Side-chain changes in a minibinder against a MaoC family dehydratase

The target is a MaoC family dehydratase from Eubacteriales Family XIII. Incertae Sedis. Its site consists mostly of loops, mixing charged and hydrophobic residues.

Target sequence: MGDIRNFRVGDKAAIKQKVTKQIIEDYADLSGDRNPIHMDIKYAEKTVFGERIAHGLFCQALVSNVIGNKLPGEGAILLTERINYKKPVYIGDEIQCVCEIKEVRPAKNQCLVAFDCINQLEECVLDGEALVLLL

Starting binder, a helical design of 91 residues: NSPAELAEMRAEIQAAREQYQMKDRMYMRYAAETDGDISELRRRNKQMRHMLRDLVDAFEEGAPVEEQWEMLEDLEEAFEEFEEAYEEARQ

Modelled complex:
């Protein structure tokens, strides 16, 4: 059983992930979301984006990775989230997901985690906040 | 590459990131507001994004700074060409 009191406001963790064509295919297979904006080059070329974009929730998977593996890590359960989709994510982008503890709630063994996903051009593509229970 | 050369290039890349972000906002706003043809601006915006990404990759991979300077020069030209195309499109 984890103890959220082992964590402090300001604690941070991060990962980096290259967005590959294979990742997009894998997410489509997992989720069933085969929207042509993600899957069809000819379709995407004609949109304002000019090329395929990743599924919006792909960056949330990176957030889930950090929360579940690193901060607070083992036993972490996402209870609620607020997500803002700020910019498209393109194949070939490298995404850094950073999570930071903003509040610790010992009575319920919970914390509030803020997150940002930033691409290699230093554009924020996703941000938000999650309420996390530590089991 | 020397520490001084890397520091100089890092600063130039940061300036290029800011330039691209500004032009990308210009493009996206224009594309949302216009009924006109945006295909040239779309192509140029994609070009700038790819050229900047290539420069960032070259820096992280430790390519010779001379090559990075050439890439930056090409990117700055692409920025100028985008601005020219943008002003023409707004006519």
């Amino acid at each position: 059983m984890g103890d959220i009191r082992n964590f402090r406001v300001g604690d941070k963790a991060a990962i980096k992930q290259k967005v590959t064509k294979q990742i997009i295919e894998d997410y489509a297979d997992l989720s069933g979301d085969r929207n042509p904006i993600h899957m069809d080059i000819k379709y995407a070329e004609k949109t304002v984006f000019g090329e395929r974009i990743a599924h919006g929730l792909f960056c949330q998977a990176l957030v889930s990775n950090v929360i579940g593996n690193k901060l607070p890590g083992e036993g972490a359960i996402l209870l609620t989230e607020r997500i803002n989709y700020k910019k498209p994510v393109y194949i070939g982008d490298e995404i850094q997901c950073v999570c930071e503890i903003k509040e610790v709630r010992p009575a319920k063994n919970q914390c509030l985690v803020a997150f940002d996903c930033i691409n290699q051009l230093e554009e924020c593509v996703l941000d938000g906040e999650a309420l996390v229970l530590l089991l | 590459n020397s520490p001084a050369e890397l520091a100089e290039m890092r600063a130039e890349i940061q300036a290029a990131r800011e330039q691209y972000q500004m032009k990308d906002r210009m493009y996206m706003r224009y594309a949302a507001e216009t009924d006109g043809d945006i295909s040239e601006l779309r192509r140029r915006n994609k070009q700038m994004r790819h050229m900047l990404r290539d420069l960032v990759d070259a820096f992280e991979e430790g390519a010779p700074v001379e090559e990075q300077w050439e890439m930056l020069e090409d990117l700055e030209e692409a920025f100028e060409e985008f601005e020219e195309a943008y002003e023409e499109a707004r006519q």

All complexes here are modelled, and the binding outcomes drawn from them are predictions, not measurements. Every change is in the binder, and each trial builds on the best design so far, called the reference.

1. Do p.Arg17Tyr, p.Gln21Ile and p.Lys46Leu do anything to predicted binding? Result: Yes, they weaken it greatly. In the reference, binder Arg17 forms a salt bridge with target Glu122, binder Arg17 and Gln21 hydrogen-bond to the target backbone, and binder Lys46 rests against target Glu51. The variant cannot be placed reliably, perhaps because these polar contacts are lost.

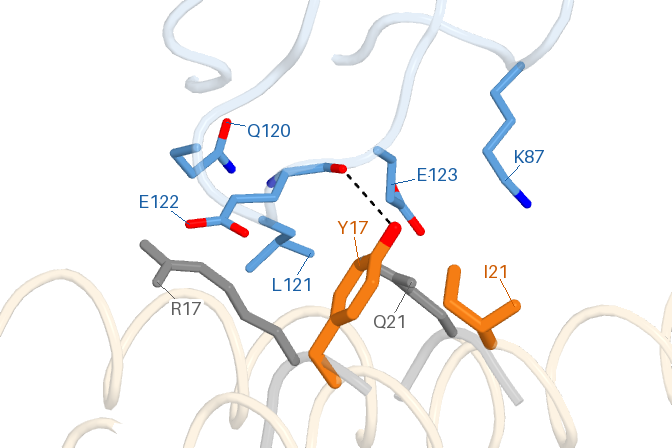
Changes p.Arg17Tyr and p.Gln21Ile, old side chains gray and new ones orange, with target Lys87 and Gln120 to Glu123 in blue. Only one of the repeated predictions is pictured each time, with dashes for its possible hydrogen bonds; the text counts only contacts that most of the models share.

2. Will p.Gln21His, p.Tyr27Phe and p.Met48Leu let the binder engage the target more strongly? Result: No, about as strongly, by prediction. Histidine preserves glutamine's hydrogen bond to the backbone of target Leu121. Phenylalanine still leans on target Val48 without tyrosine's hydrogen bond, suggesting that the hydroxyl is dispensable. Binder position 48 makes no lasting target contact.

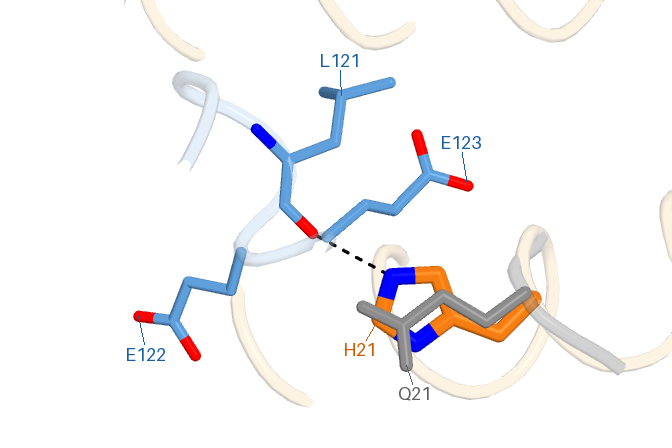
Change p.Gln21His with target Leu121, Glu122 and Glu123.

3. Where does the variant with p.Tyr20Leu, p.Asp24Ser and p.Met28Phe belong: stronger binder, weaker binder or no change? Result: A much weaker predicted binder. Originally, binder Tyr20 lies against target Leu121, binder Asp24 pairs with target Lys87, and binder Met28 grazes target Val48, Phe49 and Tyr90. Lost packing, lost charge pairing or crowding could contribute, but no dependable complex emerges to distinguish them.

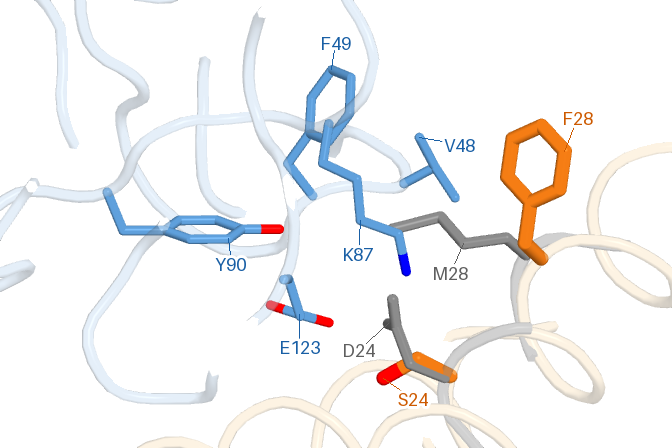
Changes p.Met28Phe and p.Asp24Ser, overlaid on the reference pose, with target Val48, Phe49, Lys87, Tyr90 and Glu123.

4. Does the variant with p.Arg44Leu, p.Met51Ala and p.Gln68Leu bind less well than the reference? Result: No, it is predicted to bind better, and becomes the new reference. These positions in helices 2 and 3 have no steady contact with the target before or after, so contacts do not explain the gain.

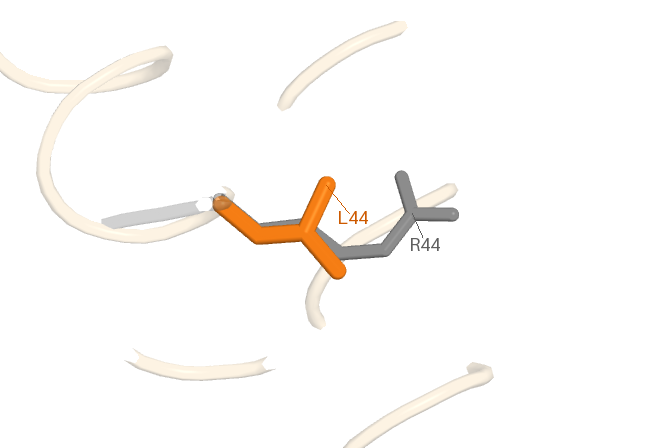
Change p.Arg44Leu, with no target residue near enough to draw.

5. Is predicted binding lower or higher after p.Arg17Lys, p.Ala31Lys and p.Arg53Glu? Result: Far lower. In the reference, Arg53 on binder helix 2 forms a salt bridge with target Asp93 and hydrogen-bonds to the backbone of target Ile91. Glutamate might repel Asp93, while the new lysines might fit poorly near target Glu122 and Val48. The variant's placement is too uncertain to tell.

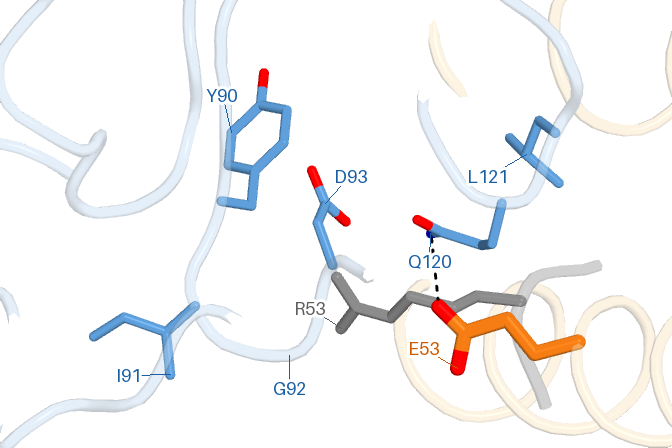
Change p.Arg53Glu with target Tyr90 to Asp93, Gln120 and Leu121.

6. Do p.Tyr20Phe, p.Gln21Lys and p.Tyr86Leu affect predicted binding at all? Result: Yes, they weaken it. Phenylalanine keeps the contact with target Leu121, but lysine moves position 21's hydrogen bond from the backbone of target Leu121 to that of Glu122. That shift may suit the loop less well, though the lost hydroxyl or the helix 3 change, outside the interface, could also matter.

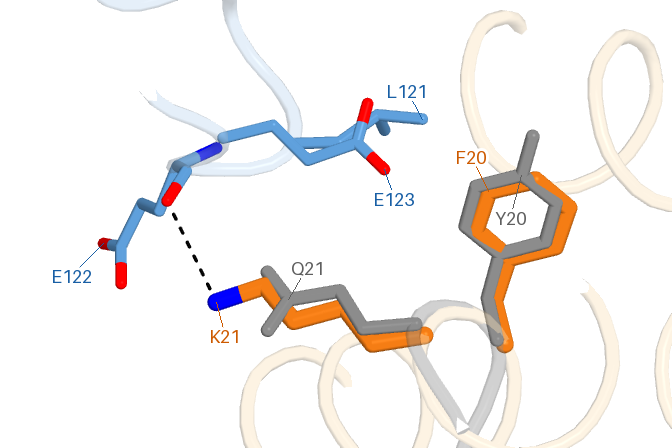
Changes p.Gln21Lys and p.Tyr20Phe with target Leu121, Glu122 and Glu123.

7. Will p.Lys23Leu, p.Asp74Ala and p.Glu77Arg let the binder hold the target more strongly? Result: No, predicted strength is about the same. Neither the old nor the new side chains, in helices 1 and 3, touch the target consistently, which may be why their charges matter little.

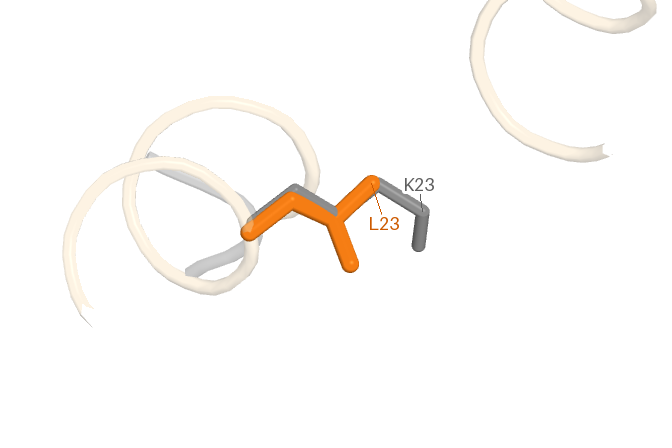
Change p.Lys23Leu, with no target residue close enough to show.

8. Which bin fits p.Arg17Glu, p.Tyr20Met and p.Arg42Leu: stronger binder, weaker binder or no change? Result: A much weaker predicted binder, with no trustworthy bound arrangement. Glutamate puts a negative charge where arginine paired with target Glu122, so repulsion is plausible. The binder also gives up its ring against target Leu121 and the arginine that hydrogen-bonds to the backbone of target Glu45.

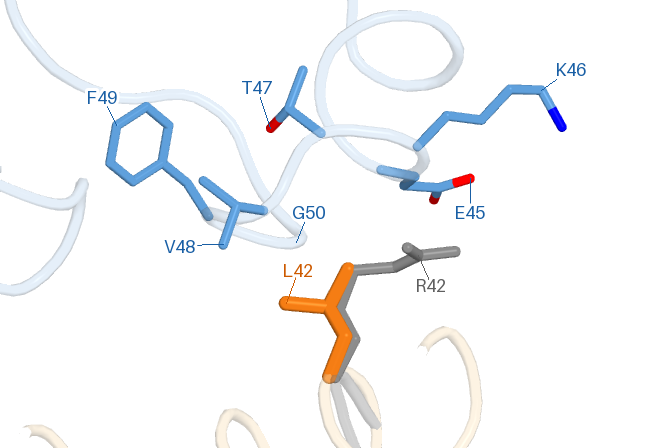
Change p.Arg42Leu, overlaid on the reference pose, with target Glu45 to Gly50.

9. Does the variant with p.Tyr27His, p.Ala31Gln and p.Arg53Leu bind less well than the reference? Result: Yes, far less well by prediction, and its position on the target is unresolved. Leucine cannot reproduce arginine's polar bonds to target Ile91 and Asp93. Histidine and glutamine may also be poorer neighbours for hydrophobic target Val48 than tyrosine and alanine.

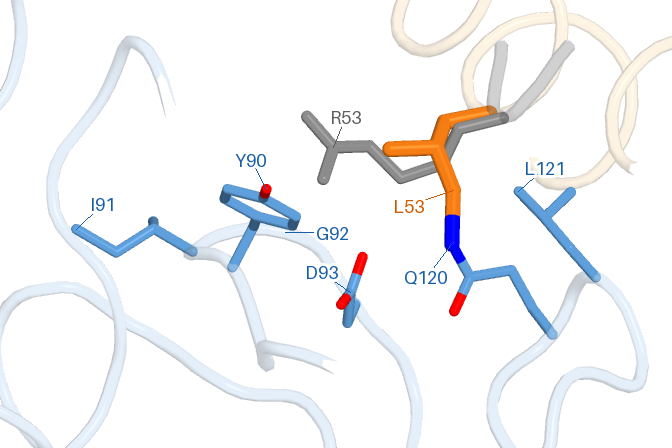
Change p.Arg53Leu with target Tyr90 to Asp93, Gln120 and Leu121.

10. Is computed binding lower or higher after p.Arg49Asn, p.His50Tyr and p.Leu52Arg? Result: Much lower. In the reference, target Glu51 takes a salt bridge from binder Arg49 and a hydrogen bond from binder His50, while binder Leu52 meets target Leu121. No convincing complex is found, possibly because charge is removed beside an acid and added beside a hydrophobic residue.

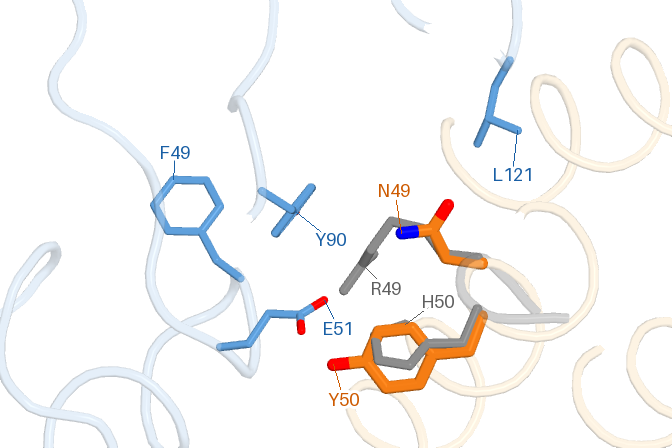
Changes p.Arg49Asn and p.His50Tyr, overlaid on the reference pose, with target Phe49, Glu51, Tyr90 and Leu121.

11. Do p.Arg17Tyr, p.Arg42Tyr and p.Lys46Leu do anything to expected binding? Result: Yes, they weaken it sharply, leaving no reliable pose. The original side chains reach target Glu122, the Glu45 backbone and Glu51, respectively. Stripping so much positive charge from beside acidic loops is a plausible cause, although no single change is isolated.

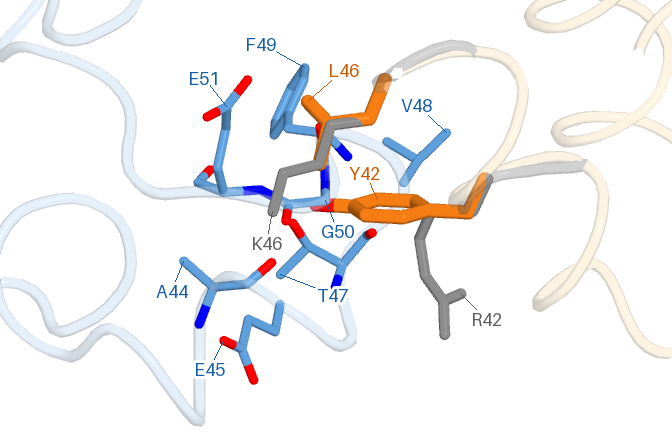
Changes p.Arg42Tyr and p.Lys46Leu, overlaid on the reference pose, with target Glu45 and Thr47 to Glu51.

12. Will p.Tyr20Leu, p.Tyr27Met and p.Lys46Ala let the binder engage more strongly? Result: No, far less strongly, by prediction. The binder's tyrosines cover target Leu121 and Val48, and its lysine lies along target Glu51. Smaller, nonaromatic replacements may fill these spaces poorly, but the new contacts cannot be modelled with confidence.

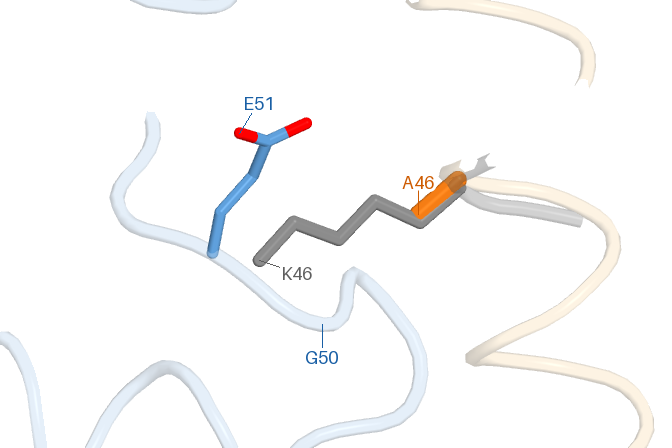
Change p.Lys46Ala, overlaid on the reference pose, with target Gly50 and Glu51.

13. How do p.Lys23Asn, p.Arg42Ala and p.Glu88Arg sort: stronger binder, weaker binder or no change? Result: A stronger predicted binder, which becomes the reference. Alanine gives up arginine's hydrogen bond to the backbone of target Glu45 and only brushes that loop; the other changed positions stay off the interface. Elsewhere, binder Ile38 now meets target Val48 and binder Asp57 hydrogen-bonds to target Gln120, while binder Gln14 loses its bond to target Glu122. The binder may settle more favorably, but no one change can take the credit.

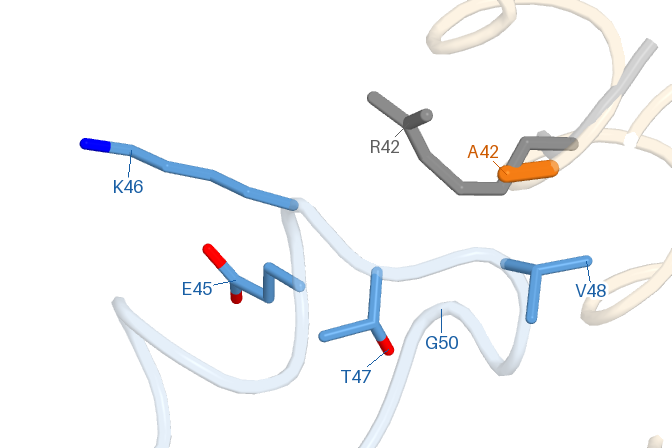
Change p.Arg42Ala with target Glu45 to Val48 and Gly50.

14. Does the variant with p.Ala4Gly, p.Arg17Val and p.Glu61Ala bind less well than the reference? Result: No, it is predicted to bind about as well. Valine loses arginine's bonds to target Gln120 and Glu122 and merely skims target Leu121, which gains a possibly compensating contact from binder Val56. The other changes lie outside the interface. Binder Arg17 thus appears dispensable here, so the earlier losses may reflect the particular replacements or their companion changes.

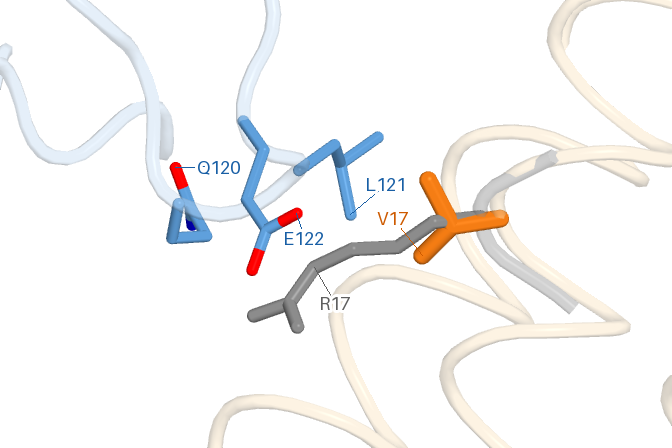
Change p.Arg17Val with target Gln120, Leu121 and Glu122.

15. Is predicted binding lower or higher after p.Asp24Tyr, p.Ile38Trp and p.Arg53Gln? Result: Far lower. Tyrosine rests on target Lys87 and Pro88, tryptophan on target Thr47 and Val48, and glutamine hydrogen-bonds to target Gln120. However, the salt bridges to target Lys87 and Asp93 disappear, as do hydrogen bonds from binder positions 17, 21, 49 and 53 to the target backbone. The bulky rings may push the helices out of position.

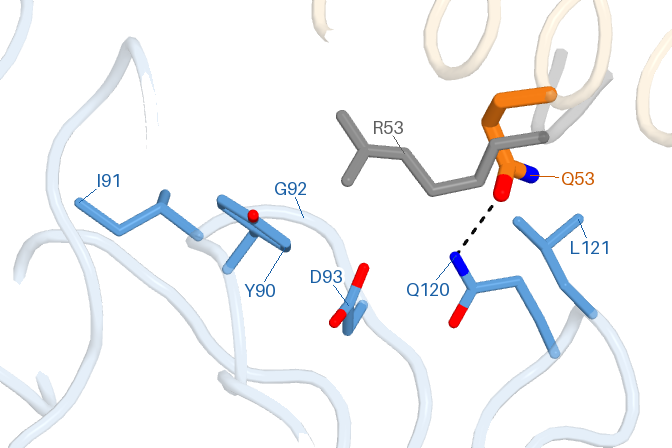
Change p.Arg53Gln with target Tyr90 to Asp93, Gln120 and Leu121.

16. Do p.Ala11Gly, p.Glu18Gln and p.Arg25Ala alter predicted binding at all? Result: Not really, they are neutral together. None of these helix 1 positions steadily contacts the target. Binder Gln14 regains its hydrogen bond to target Glu122 while binder Met28 loses its packing against target Val48, shifts that may offset each other.

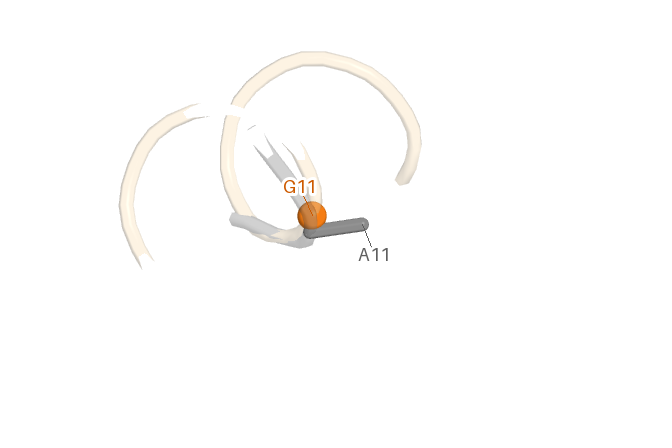
Change p.Ala11Gly, with no target residue near enough to draw.

The best design overall comes from trial 13 and is predicted to bind better than the start. It carries p.Arg44Leu, p.Met51Ala and p.Gln68Leu from trial 4, plus p.Lys23Asn, p.Arg42Ala and p.Glu88Arg.

Final sequence: NSPAELAEMRAEIQAAREQYQMNDRMYMRYAAETDGDISELARLNKQMRHALRDLVDAFEEGAPVEELWEMLEDLEEAFEEFEEAYERARQ

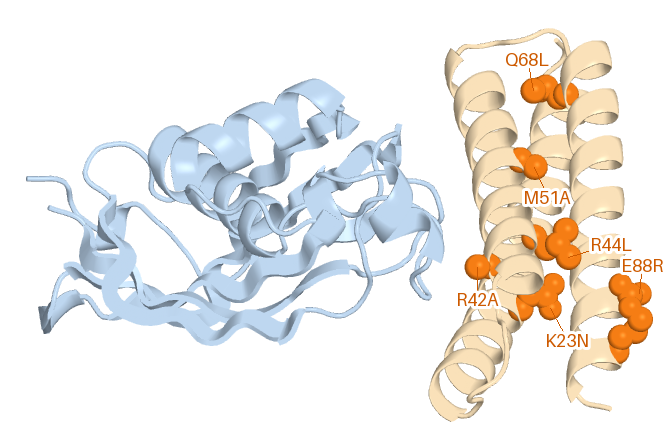
The final complex, target pale blue and binder pale orange, with side chains that differ from the start as orange spheres.

The predictions favor basic and polar side chains on binder helix 2: Lys46, Arg49 and His50 around target Glu51, and Arg53 against target Asp93. On helix 1, they favor an acid at position 24 for target Lys87, and glutamine or histidine at 21 for the backbone of target Leu121.

They also favor hydrophobic cover for target Leu121, from binder Tyr20 and Leu52, and for target Val48, from tyrosine or phenylalanine at binder position 27 alongside Met28, Ala31 and Ile38. Binder position 17 can accept valine, and position 42 alanine.

Because the changes come in groups, these assignments remain inferences. On that footing, the predictions argue against removing the binder's charges at 24, 46, 49 or 53, replacing its rings at 20 and 27 with nonaromatic side chains, or adding bulk around target Val48.